Side-chain replacements in an antibody against an archaeal UBC core domain-containing protein

The starting design is an antibody Fv modelled against a UBC core domain-containing protein from Archaea. Its heavy and light chains spread their binding loops, the CDRs, across the target's strands and adjoining loops. All structures and binding effects described here are computed, and none has been measured.

Target sequence: MSIPSTKPATEQDLFVENDTHGFEEKTEIEAPKMHSVLVDGWPAKAGVGSFGAFSTRIVIKFDSPHPEYGEEFATKHFMFDESQPGLVRWGHDNATMRIQKILEQ

Starting design: VH: QVQLKESGPGLVAPSQSLSITCTVSGFSLADSNVSWIRQPPGKGLEWLGVIFFSGSTQYNSAFLSRLSISKDNSKSQVFLKMNSLQTDDTAIYYCVRIRYSLLDVWGAGTTVTVSS VL: DVLMTQTPLSLPVSLGDQASISCRSSQSLKFYFLSPFLEWYLQKPGQSPQLLIYKVSNRFSGVPDRFSGSGSGTDFTLKINRVEAEDLGLYYCFQDLQYPDTFGGGTKLEIK

Predicted structure:
Amino acid sequence: MSIPSTKPATEQDLFVENDTHGFEEKTEIEAPKMHSVLVDGWPAKAGVGSFGAFSTRIVIKFDSPHPEYGEEFATKHFMFDESQPGLVRWGHDNATMRIQKILEQ
Amino acid sequence: QVQLKESGPGLVAPSQSLSITCTVSGFSLADSNVSWIRQPPGKGLEWLGVIFFSGSTQYNSAFLSRLSISKDNSKSQVFLKMNSLQTDDTAIYYCVRIRYSLLDVWGAGTTVTVSS
Amino acid sequence: DVLMTQTPLSLPVSLGDQASISCRSSQSLKFYFLSPFLEWYLQKPGQSPQLLIYKVSNRFSGVPDRFSGSGSGTDFTLKINRVEAEDLGLYYCFQDLQYPDTFGGGTKLEIK
Repeated sequence: MSIPSTKPATEQDLFVENDTHGFEEKTEIEAPKMHSVLVDGWPAKAGVGSFGAFSTRIVIKFDSPHPEYGEEFATKHFMFDESQPGLVRWGHDNATMRIQKILEQ
Repeated sequence: QVQLKESGPGLVAPSQSLSITCTVSGFSLADSNVSWIRQPPGKGLEWLGVIFFSGSTQYNSAFLSRLSISKDNSKSQVFLKMNSLQTDDTAIYYCVRIRYSLLDVWGAGTTVTVSS
Repeated sequence: DVLMTQTPLSLPVSLGDQASISCRSSQSLKFYFLSPFLEWYLQKPGQSPQLLIYKVSNRFSGVPDRFSGSGSGTDFTLKINRVEAEDLGLYYCFQDLQYPDTFGGGTKLEIK
């Protein structure tokens, strides 16, 4: 069984460059290219960015539905915990995700 | 039971500073985000800013130069300070808990009147 | 800033009526594959606002099923099936897609 190489993700590891795609004219939206990660061990794609003119968010698209979050999760109310590498906090009552960046080989 | 309670000066003269304290109970400020929102008389709600669990803040740019939000986790208090008050700063001021990016619990509000 | 425009400003009803409140945003609230970041709040007379609907159509805990939300893009609607006395007050739509977060101007639901 092959386990991918990972490291705890920093906010910078997950940055996605500003995308000037418009929401104005099109109803179909192609997700920006994001980073391969494990979120609490679950395979996903994740990105941190403004995604155009929007406020900075963390966006997560799970490769298969997560038992708690379903297919996707996004919030602008997040912070990477400085004392715990790869831990993202948001919301209330210890709502967290532990994010590991999958290293390309 | 989650509660937020605002305490402010009531009446303030123009050009002075406003200080409001939000005392919270039933949850920890070390793990929660809090927004400030105001409601001028006969007008709608206006978002002022947020303080994150970490102490980082985000402000409405219309108020950025004169607004400050801070907190003391050990006292369960969030503070709003606004400088250079004018009569159109008269409003009810609310502190509001954010959970899952939702404004889920509101304080009762404190009325601030700016009058000469 | 995202401007949120509500209509009507005042909505007189009789109890038992259906009510419909419109909210339009100055730019699309659609965000990739996610539901729009659009919420509805009710402020009953003499009270603080309370959350009713999030992500366009999801009722918050304890909100009766006579409340429903719909819409997409820039055009959103809150419907109240069979208005009750406890439903009277000020209704606000709200976006948190982009800082600063912004509210609509409000719709007063009141007795004819």

Numbering runs sequentially along each chain and follows no antibody scheme. The heavy chain rests on target His77, Met79 and the stretch from Arg89 to Asp93. The light chain lays nonpolar side chains over target Phe51 and Val59 and forms a salt bridge with target Lys76. Each mutant is built from and compared with the reference, the best design so far.

The first mutant has arginine in place of heavy Asp31, which grazes target Arg89 and the Gly91 to Asn94 loop. It underperforms in silico. The arginine cannot be placed reliably, so repulsion from target Arg89 is only a conjecture.

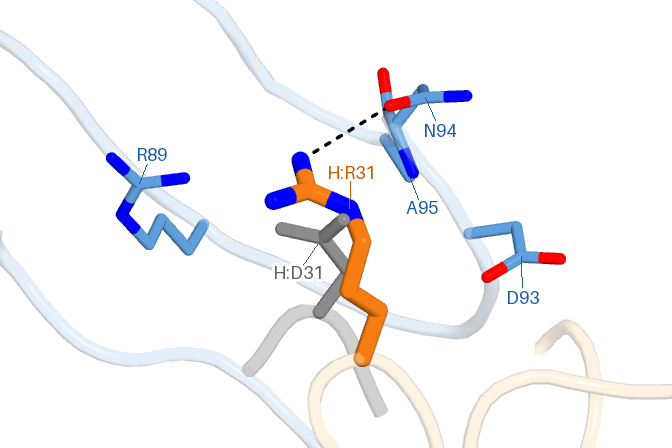
Arginine (orange) in place of heavy Asp31 (gray), with target Arg89, Asp93 and Asn94 (blue). Here and below, any dashes link polar atoms that lie close in one sampled model; the text goes by what most predictions agree on, which may be fewer bonds.

Next comes lysine in place of heavy Arg97, a CDR-H3 residue lying against target His92. This mutant outperforms the starting design in silico and becomes the reference. Lysine forms a salt bridge with target Asp93, while the backbones of heavy Ala30 and Asp31 gain hydrogen bonds to target Arg89 and Asp93, respectively. Since the charge is unchanged, the slimmer side chain probably fits this loop better.

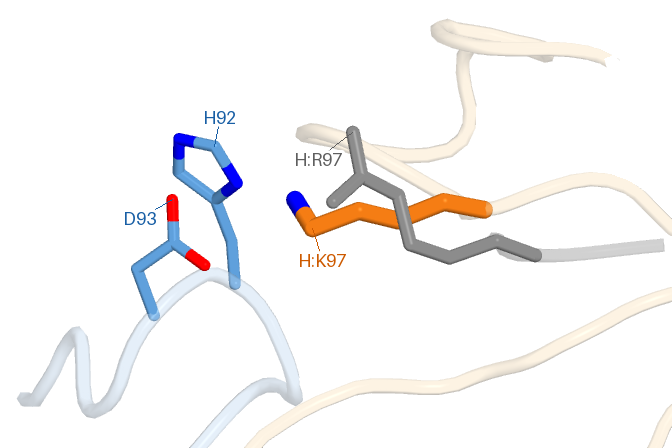
Lysine in place of heavy Arg97, with target His92 and Asp93.

In CDR-L3, isoleucine goes in place of light Asp101, the salt-bridge partner of target Lys76. The prediction is about level, and the reference stays. Isoleucine finds no lasting contact, but light Asp96 now pairs with target Lys76, which may compensate.

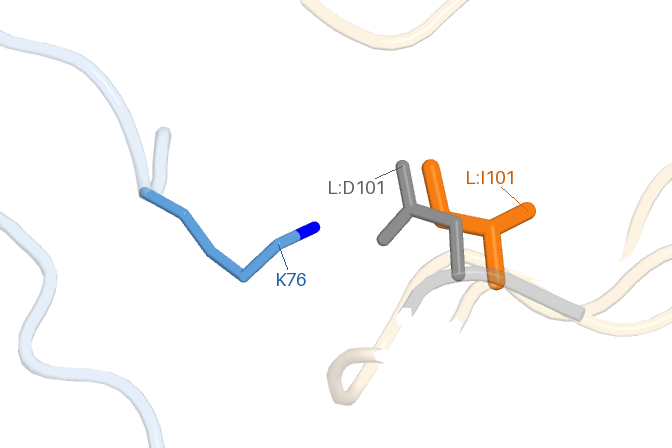
Isoleucine in place of light Asp101, with target Lys76.

A double mutant carries isoleucine in place of heavy Lys97, which pairs with target Asp93, and histidine in place of light Tyr32, which touches target Pro32 and Phe51. In silico, it underperforms. Histidine keeps both contacts, whereas isoleucine rests on target His92, and the salt bridge and nearby backbone hydrogen bonds disappear. That loss is a plausible cause, although the replacements are not tested separately.

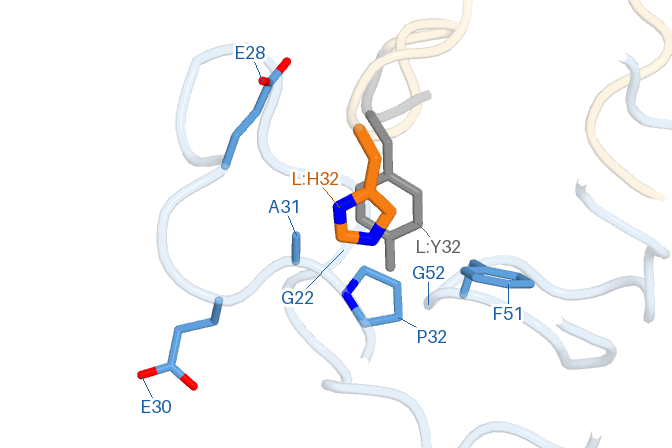
Histidine in place of light Tyr32, with target Gly22, Pro32 and Phe51.

Isoleucine in place of light Leu34 alters a CDR-L1 contact with target Glu72 and Ala74. The mutant roughly matches the reference and is not kept. Isoleucine retains both neighbours and adds target Val59, suggesting that either branching pattern fits.

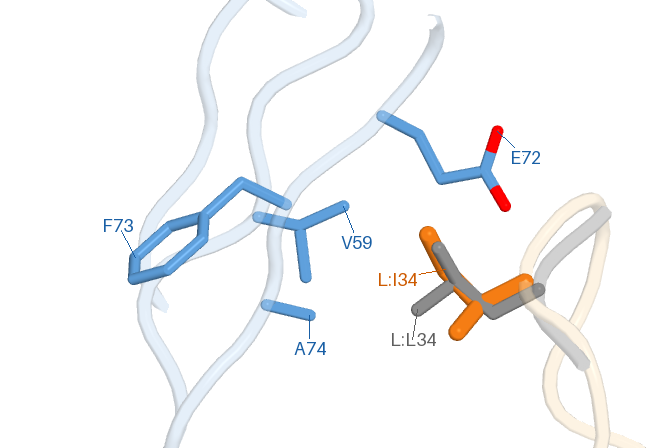
Isoleucine in place of light Leu34, with target Val59, Glu72 and Ala74.

Another mutant has tyrosine in place of heavy Ser101, which hydrogen-bonds to target Thr75. Predicted binding hardly moves, so serine remains. The ring only brushes target Ala74 and His77, implying that the original hydrogen bond contributes little.

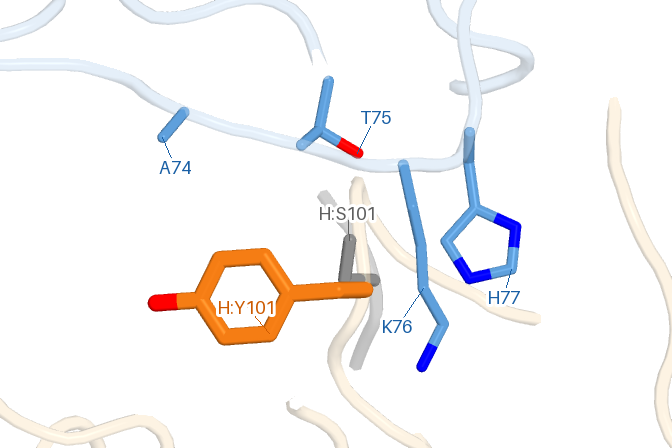
Tyrosine in place of heavy Ser101, with target Ala74, Thr75 and His77.

In CDR-H1, aspartate goes in place of heavy Asn33, whose backbone bonds to that of target Gly91. The computed result is a near tie, leaving the reference unchanged. Aspartate touches and hydrogen-bonds to target His77, apparently trading one polar contact for another of similar value.

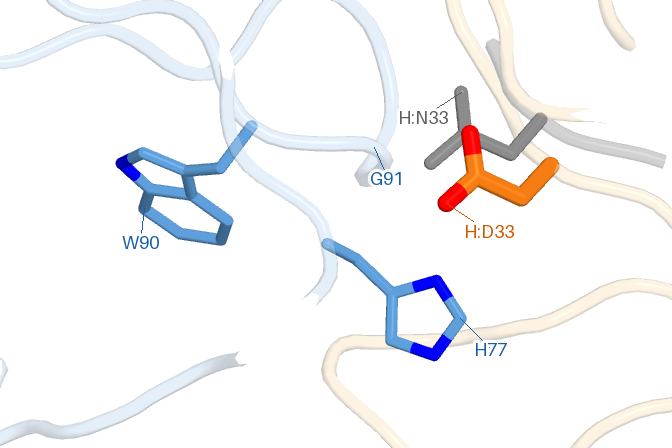
Aspartate in place of heavy Asn33, with target His77 and Gly91.

Tryptophan in place of heavy Ala30 is combined with leucine in place of light Phe33. The alanine backbone bonds to target Arg89, and the phenylalanine spans target Ala31, Met34, Val59, Lys61 and Glu72. The pair underperforms in silico. Tryptophan has no steady partner, while leucine makes only a contact with target Ala31 and a backbone hydrogen bond to target Lys61. Either the lost bond or the reduced packing could be responsible.

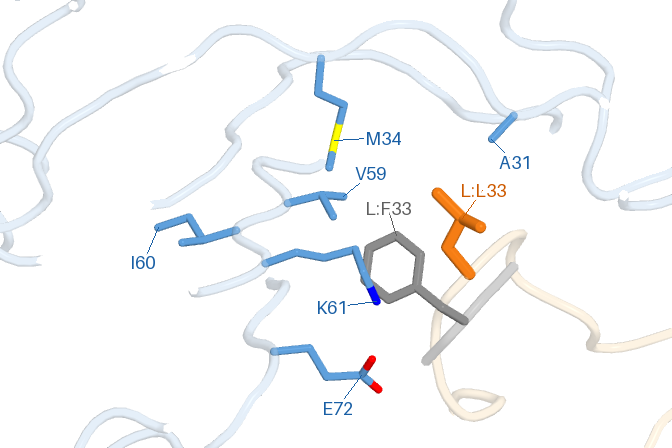
Leucine in place of light Phe33, with target Ala31, Met34, Val59 and Lys61.

The next mutant has proline in place of heavy Asn33, the backbone partner of target Gly91, and leucine in place of heavy Phe53, which covers target Met79 and Arg89 to Gly91. It underperforms by a wide margin in silico. Neither new residue has a dependable modelled position. Proline lacks a backbone amide hydrogen and leucine offers less surface than phenylalanine, but neither can be singled out.

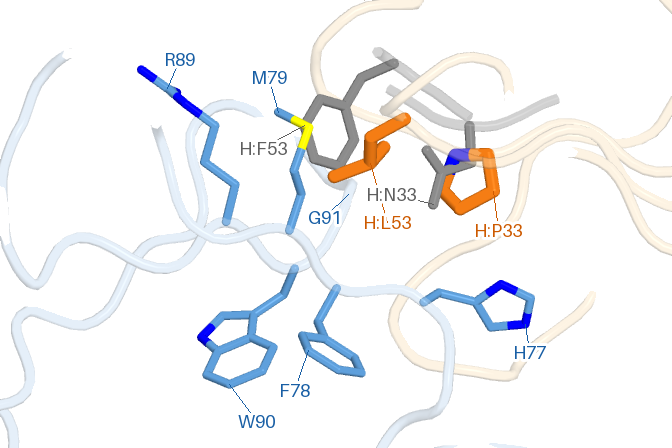
Proline and leucine in place of heavy Asn33 and Phe53, respectively, with target Met79, Arg89, Trp90 and Gly91.

Tyrosine in place of heavy Ser32 changes a residue that skims target Gly91, His92 and Asp93. In silico, the mutant underperforms severely. Its geometry is too uncertain to show why, though a large ring may not fit so near the target loop.

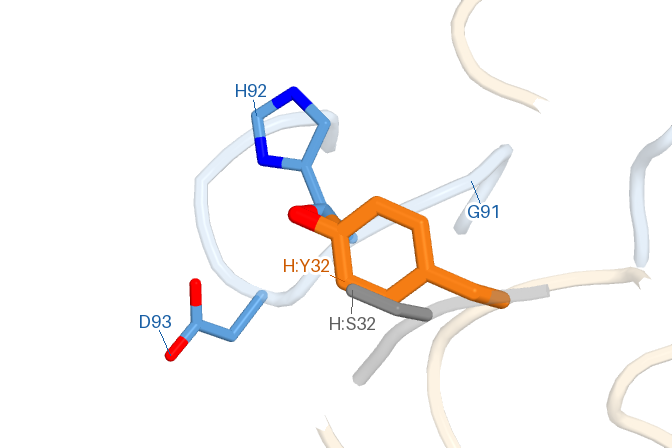
Tyrosine in place of heavy Ser32, with target Gly91, His92 and Asp93.

With tryptophan in place of light Phe37, which leans on target Arg57, predicted binding is much the same, and phenylalanine stays. The larger ring lies along target Ala74 to Lys76, while light Asp96 loses its backbone bond to target Arg57. Gains and losses seem to cancel.

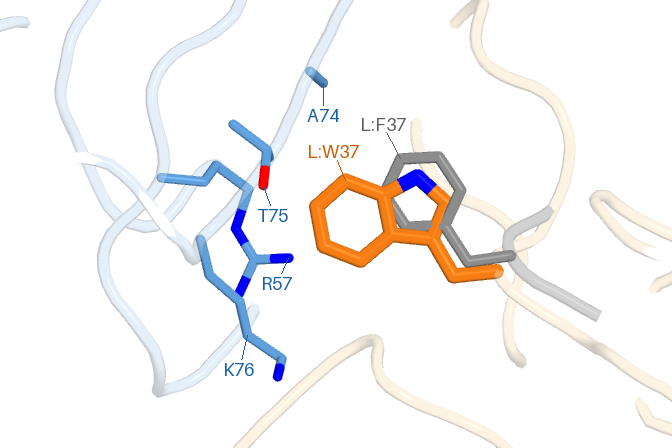
Tryptophan in place of light Phe37, with target Arg57, Ala74, Thr75 and Lys76.

Aspartate in place of heavy Asn33 returns alongside aspartate in place of heavy Ser54. The original residues contact target Gly91 and Met79, respectively. This mutant performs about on a par with the reference and is set aside. Neither aspartate engages the target firmly, but new contacts elsewhere, including a backbone bond from light Ser35 to target Glu72, may make up the difference.

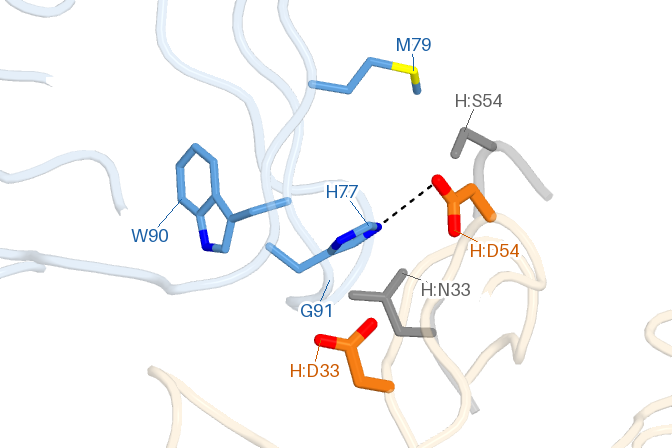
Aspartates in place of heavy Asn33 and Ser54, with target His77, Met79 and Gly91.

In CDR-H2, tryptophan goes in place of heavy Phe52, which rests against target His77. The prediction is essentially unchanged, and the reference stands. Tryptophan meets the same histidine, so its extra surface appears to add little.

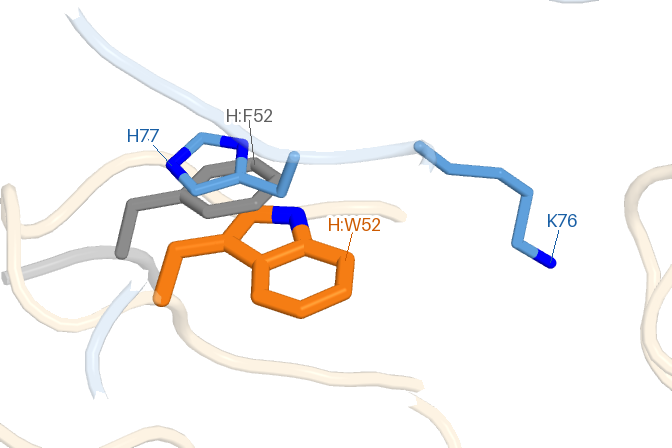
Tryptophan in place of heavy Phe52, with target Lys76 and His77.

Tyrosine in place of light Leu34 revisits the contact with target Glu72 and Ala74. This replacement underperforms in silico. The ring adds target Val59 and Phe73 as neighbours, but light Phe33 leaves target Met34, and backbone bonds to target Lys76 and Arg89 are lost. Given that isoleucine is tolerated, the bulkier ring probably disturbs the surrounding fit.

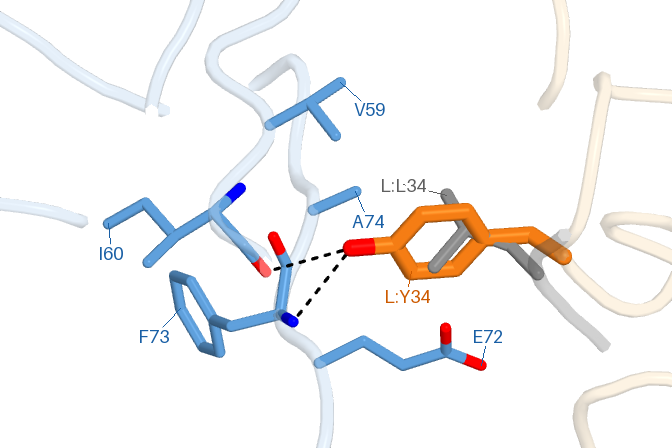
Tyrosine in place of light Leu34, with target Val59, Glu72, Phe73 and Ala74.

Aspartate is then tried in place of heavy Ser32, at the edge of target Gly91 to Asp93. The mutant underperforms the reference in silico. Aspartate touches target His92 and bonds to the backbone of target Asp93, but brings the two carboxylates close, and heavy Asp31 loses its hold on that target residue. Repulsion is a likely cause. Together with the tyrosine result, this suggests that the position suits a small, neutral residue.

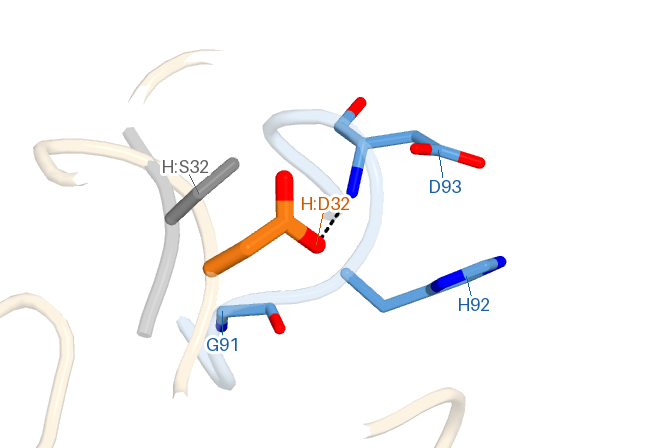
Aspartate in place of heavy Ser32, with target His92 and Asp93.

Glutamine in place of light Phe31 changes a side chain that contacts target Phe51, Phe54, Arg57 and Val59. In silico, the mutant outperforms the reference and takes its place. Glutamine keeps only the contact with target Phe51, while heavy Tyr100 gains one with target Tyr69. These contacts do not readily explain the improvement.

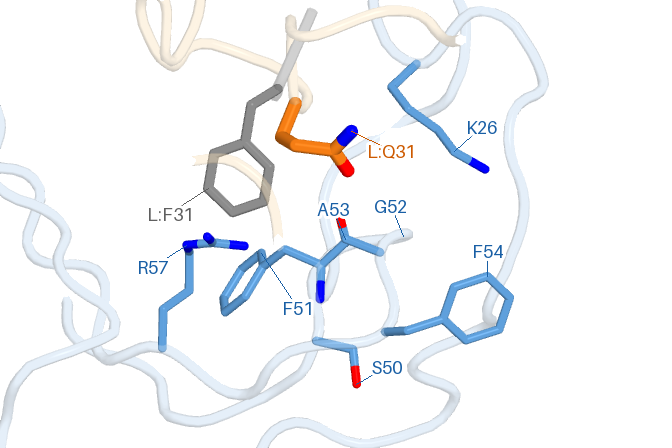
Glutamine in place of light Phe31, with target Phe51, Phe54 and Arg57.

Aspartate in place of heavy Asn33 is now paired with valine in place of heavy Ser56. In this reference the asparagine only brushes target His77, Trp90 and Gly91, and the serine has no stable contact. The combination outperforms in silico, and both replacements are carried forward. Valine settles against target His77, while aspartate scarcely reaches target Gly91. Aspartate's earlier neutral results point toward the added nonpolar contact, but valine is not tested alone and the background has changed.

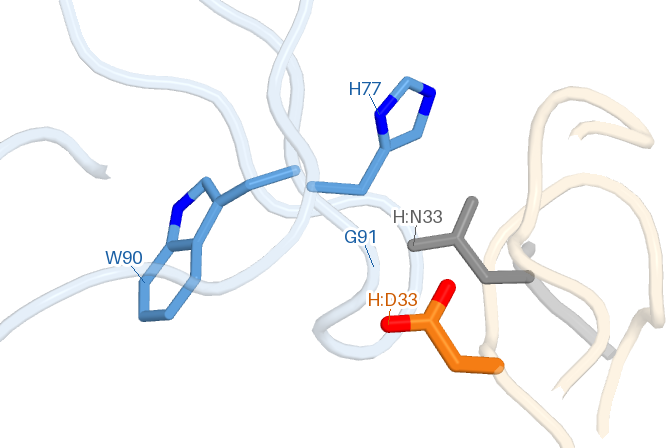
Aspartate in place of heavy Asn33, with target His77, Trp90 and Gly91.

Another double mutant has glutamate in place of heavy Arg99 and histidine in place of light Tyr32. The arginine lies on target His92 and pairs with target Asp93. The tyrosine now sits among target Val16, Pro32, Met34, Phe51 and Val59, hydrogen-bonding to target Asp19 and the backbone of target Ser50. The mutant greatly underperforms in silico. The antibody shifts, glutamate faces the like charge of target Asp93, and histidine touches only target Ala31. Repulsion and lost packing may both contribute.

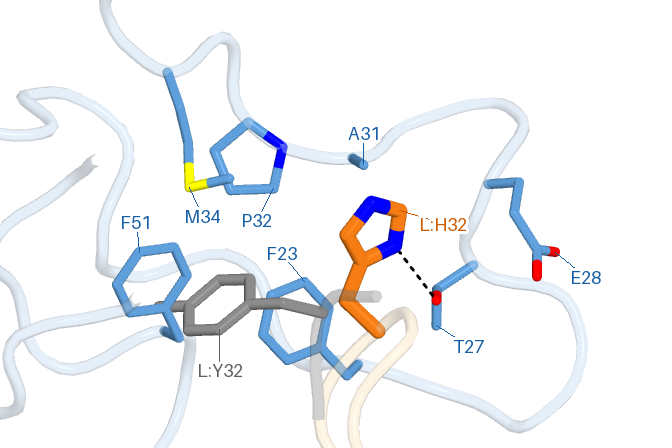
Histidine in place of light Tyr32, with target Ala31, Pro32, Met34 and Phe51.

The best design therefore carries heavy Asp33, Val56 and Lys97 with light Gln31. It far outperforms the starting design in silico, and its interface is predicted with confidence.

Final design: VH: QVQLKESGPGLVAPSQSLSITCTVSGFSLADSDVSWIRQPPGKGLEWLGVIFFSGVTQYNSAFLSRLSISKDNSKSQVFLKMNSLQTDDTAIYYCVKIRYSLLDVWGAGTTVTVSS VL: DVLMTQTPLSLPVSLGDQASISCRSSQSLKQYFLSPFLEWYLQKPGQSPQLLIYKVSNRFSGVPDRFSGSGSGTDFTLKINRVEAEDLGLYYCFQDLQYPDTFGGGTKLEIK

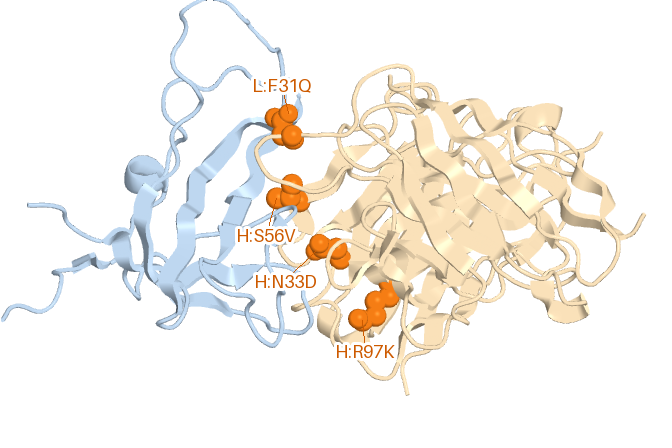
The final complex, with the target pale blue, the antibody pale orange and the replaced side chains as orange spheres.

On the heavy chain, the predictions favor positive charge facing target Asp93, supplied by Lys97 and Arg99, with a small, neutral residue at position 32. They also favor nonpolar cover over target His77 from heavy Phe52, Phe53 and Val56, with Phe53 extending to target Met79 and Trp90. The valine's benefit is seen only in company with heavy Asp33.

On the light chain, the favored arrangement has aromatic Tyr32 and Phe33 and a medium-sized aliphatic residue at position 34 over the patch formed by target Met34, Phe51 and Val59. Glutamine is preferred to phenylalanine at light position 31, and an acidic side chain at light position 96 or 101 pairs with target Lys76. The predictions argue against new negative charge beside target Asp93, arginine at heavy position 31, and tyrosine at heavy position 32 or light position 34. With less certainty, because the evidence comes from double mutants, they also discourage proline at heavy position 33 and smaller side chains in place of heavy Phe53, light Tyr32 or light Phe33.